# Substitutions in a nanobody against a plasmid stabilization protein

The target is a plasmid stabilization protein from the Parcubacteria group: MQVVRHRRFVKQAKKLPIALRLKARERVELLMRDARHPLLNDHPLHSPYDGCRSINITGDYRVVYRKITPDIIELRAIGTHPELYGD

The starting binder is a 124-residue nanobody: QWQLVESGGGLVQAGGSLRLSCTASGRGIIILLMGWYRQTAGNEREWVAYITSGGRTKYADSVKGRFTISRDNAKNTVYLQMNSLKPEDTAVYYCAAIYRPINSDNPNERFLSWGQGTPVTVSS

This is the structural model for those sequences.
């Protein structure tokens, strides 16, 4: 199972404190092991993120991702709910 | 500094064959995996097949037994042989590569890059 990153995700993550980046990594690793884990709240998104999914990190922070193959996900964005979805 | 270039698309009758090729050219990256995706109007890109640098292959169920992916590692080129084509195979076919930059601050990071696409039309 592989994780690839969109350039937008990389730019957004660089703006975050290191503790939050580490928590995001932990949650992505959990997603890879157990996508049904309650902490993730893994669910599909709709417009403007059709074909993407969301997981919870901590507080209001989310990671938006997309399944590329059965074995590969792409991390597309990270931020708070208002930052990602516009309030 | 680097790019994916597809070729080989076109118009073909149902039951026919096409061979797509995709070449990765440029510097500063290591290619880990190359693959093919396809997209019809109004829909998301659908994964078709991939091949790793070590030669391991995987296929979507909808193309198993009809499509074959192969790789020339020396040329960073992948081929998609598409046999027994059906009208539902009509799409724009995109090459994709998973890569890492040679001089990355985080050598475990992986990125995805796309070609511009090559149209395939299968007429009934």
């Amino acid at each position: 199972m592989q994780v690839v990153r969109h350039r937008r995700f990389v730019k957004q993550a660089k703006k975050l404190p290191i503790a939050l980046r580490l928590k995001a990594r932990e949650r992505v690793e959990l997603l890879m092991r157990d996508a049904r884990h309650p902490l993730l709240n893994d669910h599909p998104l709709h417009s403007p993120y059709d074909g993407c999914r969301s997981i919870n990190i901590t507080g209001d922070y989310r990671v938006v991702y997309r399944k590329i193959t059965p074995d590969i996900i792409e991390l597309r964005a990270i931020g708070t709910h208002p930052e990602l979805y516009g309030d | 500094q680097w790019q994916l270039v597809e070729s080989g698309g076109g118009l073909v009758q149902a039951g026919g064959s096409l061979r797509l090729s995709c070449t990765a050219s440029g510097r500063g990256i290591i290619i880990l995996l190359m693959g093919w995706y396809r997209q019809t109007a109004g829909n998301e890109r659908e994964w078709v097949a991939y091949i790793t640098s070590g030669g391991r292959t995987k296929y979507a169920d909808s193309v198993k037994g009809r499509f074959t992916i192969s790789r020339d590692n020396a040329k960073n080129t992948v081929y998609l042989q598409m046999n027994s084509l059906k009208p539902e195979d009509t799409a724009v076919y995109y090459c994709a590569a998973i890569y890492r930059p040679i001089n990355s601050d985080n050598p475990n990071e992986r990125f995805l890059s796309w070609g511009q696409g090559t149209p395939v039309t299968v007429s009934s």

At the starting site, the binder's CDR3 loop lies against target strand residues Val4 and Arg5 and reaches Val10 on a helix. The binder's framework and CDR2 cover target residues Ile68 to Asp71. Numbering is sequential along each chain and follows no antibody scheme.

All structures and outcomes here are computed predictions, untested by experiment.

## Candidate 1: K58R/E109W/F111E

With K58R/E109W/F111E, predicted binding suffers. In the starting binder, Lys58 forms a salt bridge with target Asp71, while binder Glu109 and Phe111 rest against target Arg5 and Val10, respectively. The candidate cannot be placed reliably, and no single substitution can be blamed. The starting design remains the running best.

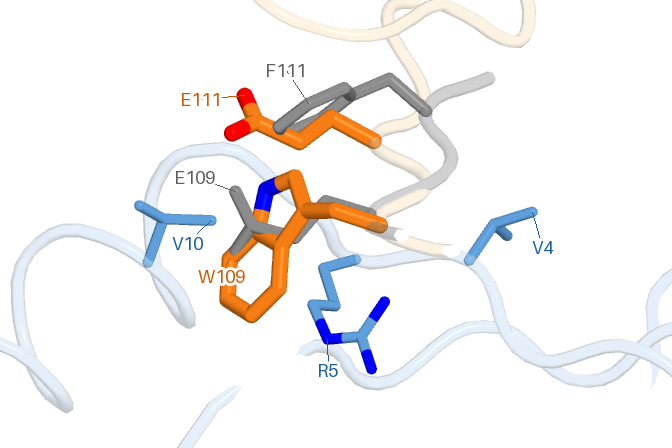
F111E and E109W, with old side chains in gray, new ones in orange, and target Val4, Arg5 and Val10 in blue. Each close-up shows one of several predicted models, with close polar atoms joined by dashes; the text counts only contacts that most of the models share.

## Candidate 2: E109W/F111E/L112V

In predicted binding, the E109W/F111E/L112V variant is greatly improved. Binder Trp109 touches target Arg5 and Val10, and binder Glu111 keeps its position's contact with Val10. Where binder Leu112 met target Val4 and Ile68, valine meets Val4 and Glu74 and forms a backbone-to-backbone hydrogen bond with target Arg5.

Valine favors extended backbones, which may help CDR3 pair with the target strand. Its effect is not isolated, since this candidate also lacks the K58R of candidate 1. All three substitutions enter the running best.

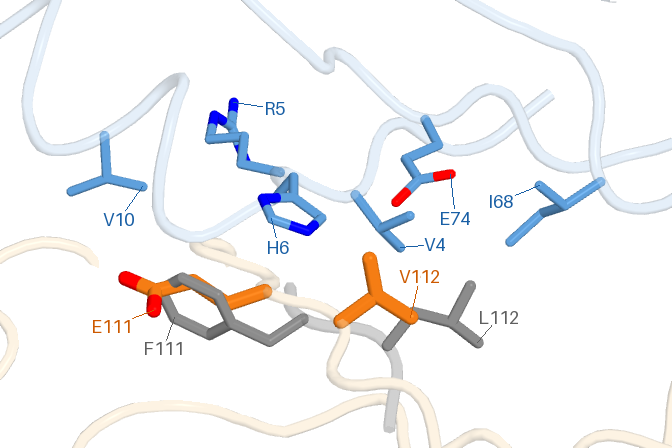
L112V and F111E beside target Val4, Arg5, Val10, Ile68 and Glu74.

## Candidate 3: N106D

In the modelled complex, N106D is roughly affinity-neutral. Neither asparagine nor aspartate holds a lasting contact with the target, so the new charge apparently has no partner. Binder Trp47 loses touch with target Pro70, and the substitution is not kept.

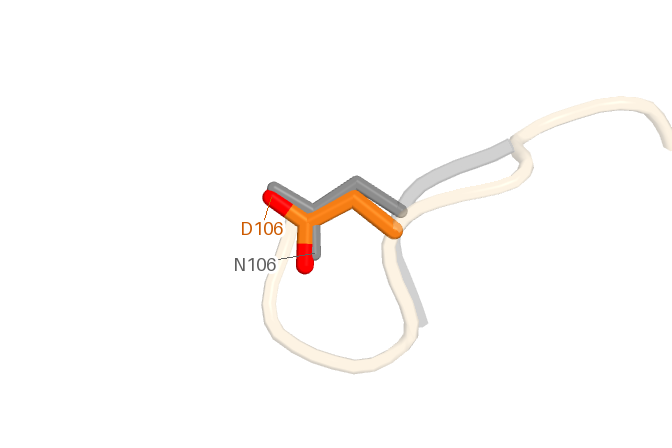
N106D, with no target residue near enough to be drawn.

## Candidate 4: K58R/I98L/W109D

K58R/I98L/W109D is predicted to render the binder far less potent at binding. The substitutions alter binder Lys58, paired with target Asp71; binder Ile98, against target Val4; and binder Trp109, against target Arg5 and Val10. No dependable pose emerges. Losing the large ring is one plausible cause among three, and the running best stands.

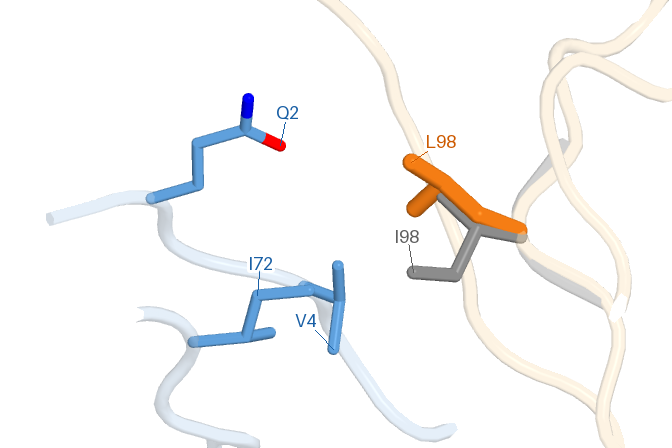
I98L, laid onto the earlier pose, near target Gln2, Val4 and Ile72.

## Candidate 5: I98L/W109R/R110H

The predicted interaction between the target and the I98L/W109R/R110H variant suffers badly. In the running best, binder Ile98 and Arg110 both touch target Val4, and Arg110 hydrogen-bonds to the backbone of target Arg5. Replacing binder Trp109 with arginine could bring a like charge beside Arg5, but the pose is too uncertain to tell. Nothing is kept.

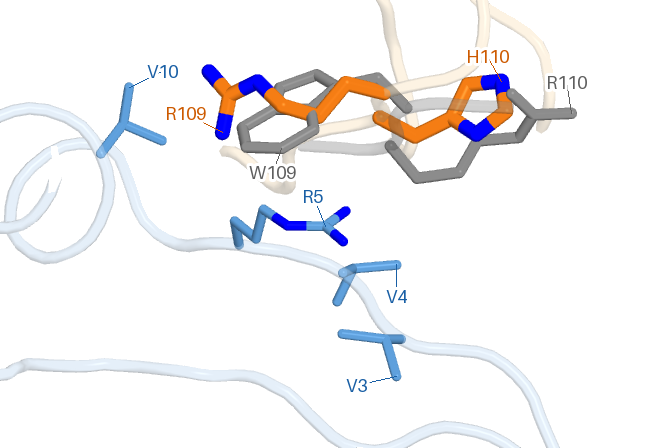
R110H and W109R, overlaid on the earlier pose, with target Val3, Val4, Arg5 and Val10.

## Candidate 6: S104D

With S104D, predicted binding suffers severely. Binder Ser104 has no stable target contact, yet the variant finds no convincing placement and is dropped. The contacts do not explain this result.

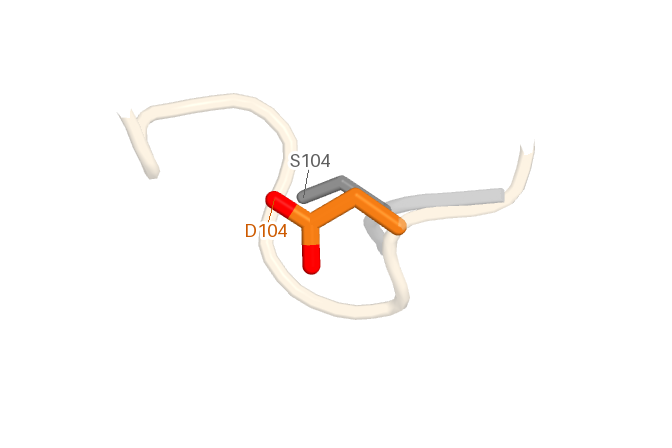
S104D on the earlier pose, with no target residue in drawing range.

## Candidate 7: R110P

Binding-wise, the R110P variant is predicted to be improved. Proline gives up arginine's contact with target Val4 but keeps the backbone hydrogen bond to target Arg5. Binder Asn106 now reaches Arg5, and binder Trp109 gains a contact with target Val3 and a backbone hydrogen bond to Arg5.

Proline restricts backbone rotation, so it may hold the loop in a shape that serves its neighbors. R110P joins the running best.

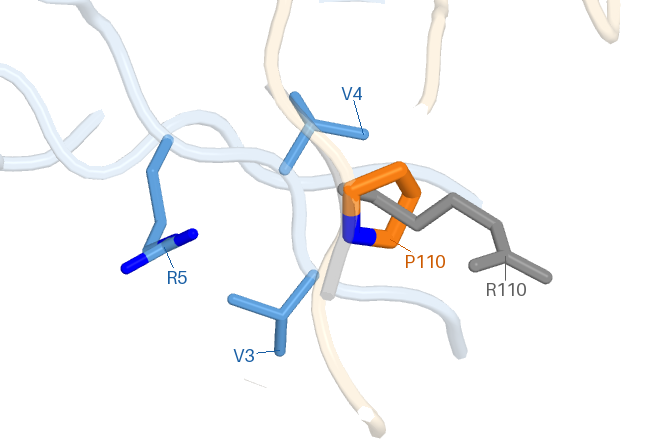
R110P alongside target Val3, Val4 and Arg5.

## Candidate 8: N106P/W109Y/E111Y

For the complex, N106P/W109Y/E111Y is computed to be a strongly affinity-reducing change. In the running best, binder Trp109 now nestles among target Val3, Arg5, Arg25, Val28 and Leu75. Target Arg5 also touches binder Asn106 and forms a salt bridge with binder Glu111. The candidate has no trustworthy pose and is set aside. A smaller ring, a lost charge or a second proline could each contribute.

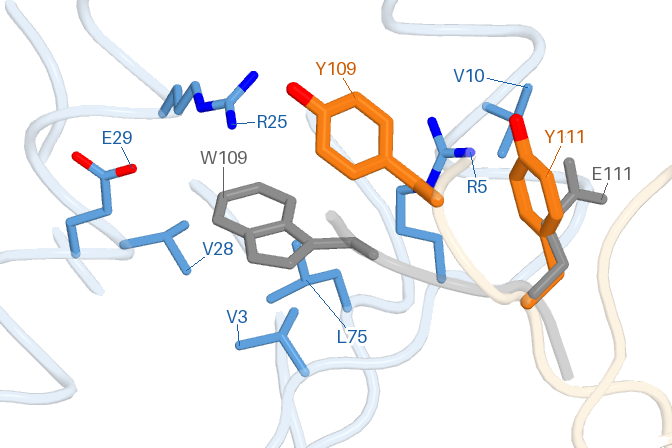
W109Y and E111Y, superimposed on the earlier pose, among target Val3, Arg5, Val10, Arg25, Val28 and Leu75.

## Candidate 9: W109E

W109E is expected to make the binder bind far more weakly. Glutamate keeps the contacts with target Arg5 and adds a salt bridge to it, but loses target Val3, Arg25, Val28 and Leu75. An ion pair seems a poor exchange for covering this largely nonpolar patch. Tryptophan stays.

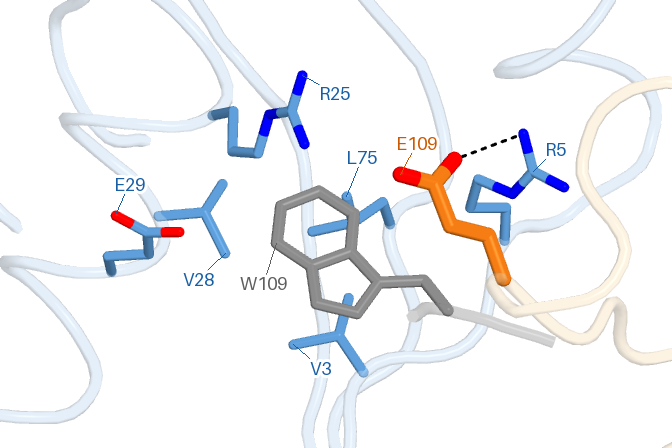
W109E facing target Val3, Arg5, Arg25, Val28 and Leu75.

## Candidate 10: N106I/P110N/V112W

The modelled interaction with the N106I/P110N/V112W variant suffers greatly. All three replaced binder residues contact target Arg5, with Pro110 and Val112 bonding to its backbone. The candidate cannot be positioned with confidence, perhaps because the loop loosens or tryptophan crowds target Val4 and Glu74. The running best is unchanged.

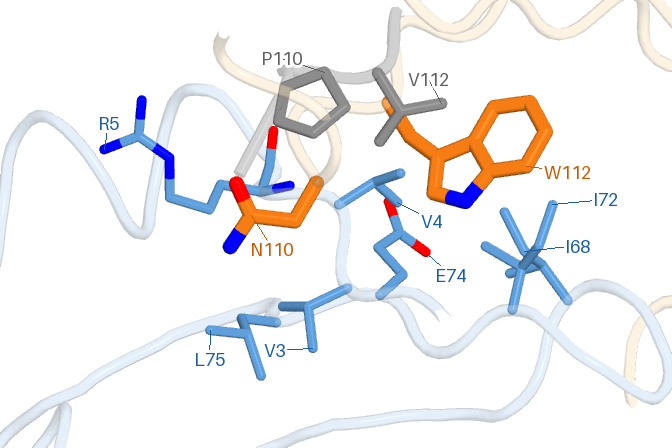
V112W and P110N, laid onto the earlier pose, near target Val4, Arg5, Ile68 and Glu74.

## Candidate 11: Y50R/P110L/V112D

With Y50R/P110L/V112D, computed binding falls sharply. The candidate removes the binder's Tyr50 ring from target Thr69, gives up the proline, and would put a charge beside nonpolar target Val4. With no reliable pose and three changes at once, the cause is unclear. None is carried forward.

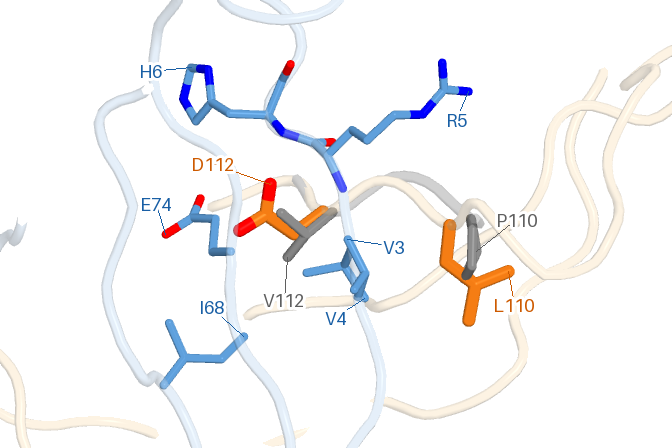
V112D and P110L, overlaid on the earlier pose, beside target Val4, Arg5 and Glu74.

## Candidate 12: N106D

In predicted binding, the N106D variant is improved. Asparagine only rests against target Arg5, whereas aspartate keeps that contact and forms salt bridges with target Arg5 and Arg25.

The same substitution makes little difference in candidate 3, which lacks only R110P. The proline appears to bring this position within reach of the arginines, showing how a substitution's value can depend on its background. N106D joins the running best.

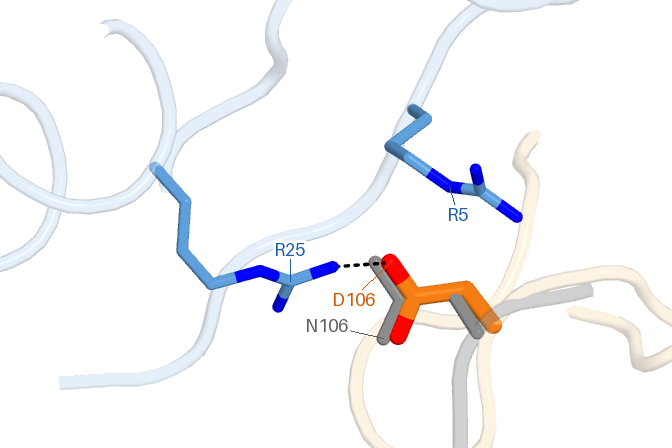
N106D with target Arg5 and Arg25.

## Candidate 13: W109R

In the modelled complex, W109R greatly reduces affinity. Arginine gains a salt bridge with target Glu29, but leaves target Val3, Val28 and Leu75 and sits near the like charge of target Arg25. Binder Asp106 also loses its bridge to target Arg5. Lost packing and repulsion probably outweigh the new pair, and the running best holds.

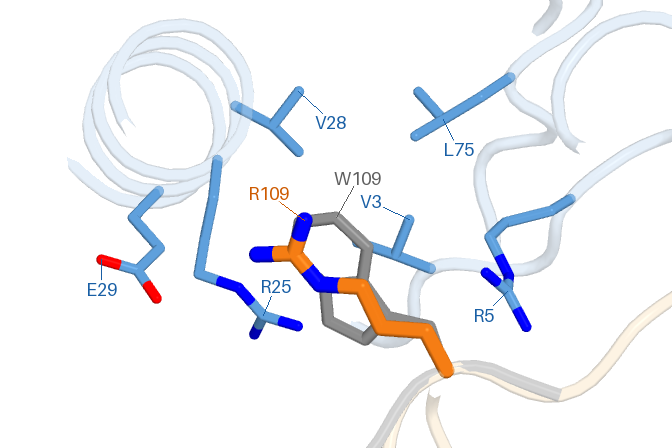
W109R among target Val3, Arg5, Arg25, Val28, Glu29 and Leu75.

## Candidate 14: W109L

W109L leaves the binder far weaker in predicted binding. Leucine still touches target Val3 and Arg5 but falls short of target Arg25, Val28 and Leu75, and binder Asp106 loses its hold on Arg5. Hydrophobicity alone seems insufficient without tryptophan's reach. The substitution is discarded.

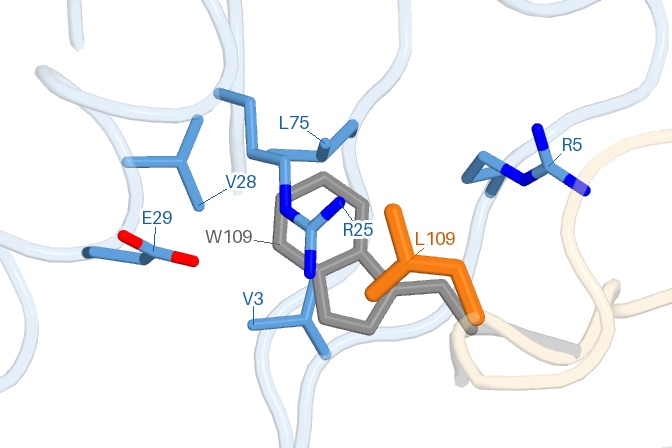
W109L facing target Val3, Arg5, Arg25, Val28 and Leu75.

## Candidate 15: N108S

The predicted interaction between the target and the N108S variant is essentially unaffected. Asparagine only grazes target Arg25, while serine hydrogen-bonds to it. Such a bond may gain little if it merely replaces one to water. The running best keeps Asn108.

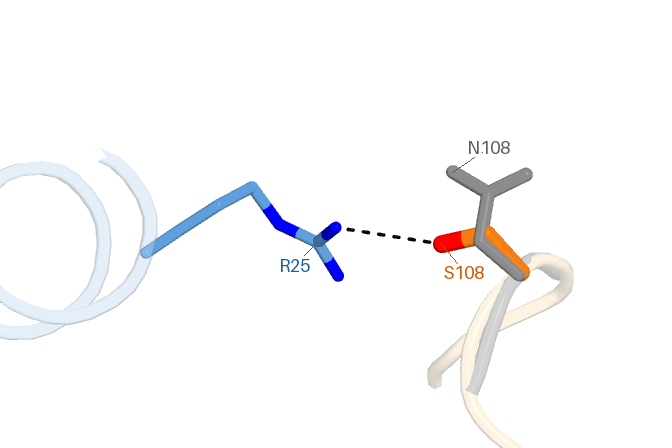
N108S next to target Arg25.

## Candidate 16: V112Y

With V112Y, predicted binding suffers heavily. Binder Val112 fits against target Val4 and Glu74 while bonding to the backbone of target Arg5, and the tyrosine variant has no credible pose. The ring is probably too bulky to let the backbones meet. Valine stays.

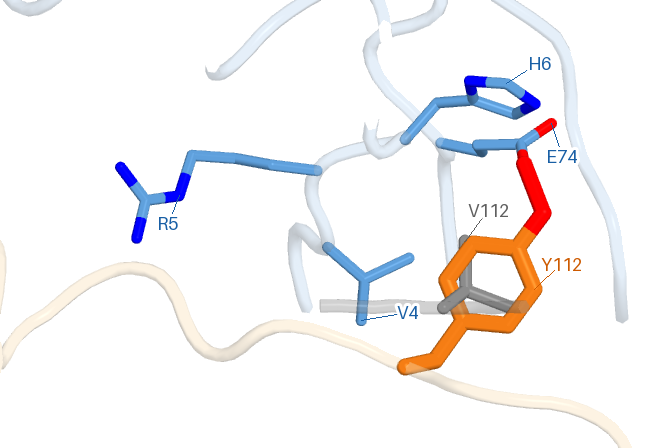
V112Y, laid onto the earlier pose, beside target Val4, Arg5, His6 and Glu74.

## The resulting design

The best design overall is candidate 12, which carries N106D/E109W/R110P/F111E/L112V and is predicted to bind far better than the start.

Its sequence: QWQLVESGGGLVQAGGSLRLSCTASGRGIIILLMGWYRQTAGNEREWVAYITSGGRTKYADSVKGRFTISRDNAKNTVYLQMNSLKPEDTAVYYCAAIYRPINSDDPNWPEVSWGQGTPVTVSS

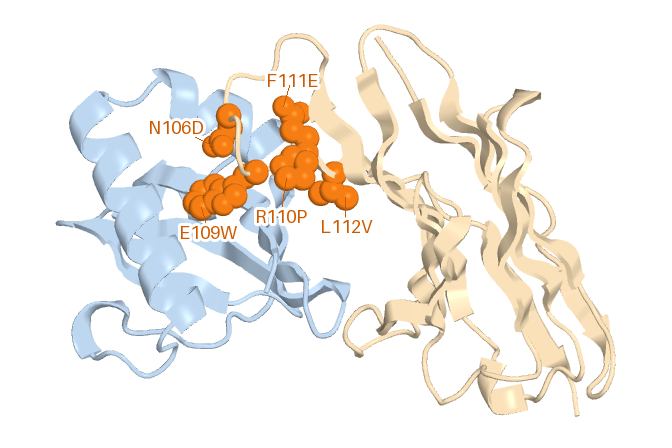
The whole final complex, with the target in pale blue, the binder in pale orange and the side chains that differ from the start as orange spheres.

## What this target wants from a binder

The predictions favor a CDR3 that pairs with the backbone of target Arg5, using proline at binder position 110 and a compact valine at 112. They favor tryptophan at 109, spanning target Val3, Arg5, Arg25, Val28 and Leu75. Acidic side chains complete the site: binder Asp105, Asp106 and Glu111 all pair with target Arg5, and Asp106 also reaches target Arg25. Alongside, the binder's aromatic Tyr37, Trp47, Tyr50 and Trp114 cover target Ile68 to Pro70.

The predictions disfavor smaller or charged residues at binder position 109, a bulky ring at 112 and, for unclear reasons, aspartate at 104. They reward a new salt bridge when it adds to the existing packing, but not when it comes at the tryptophan's expense.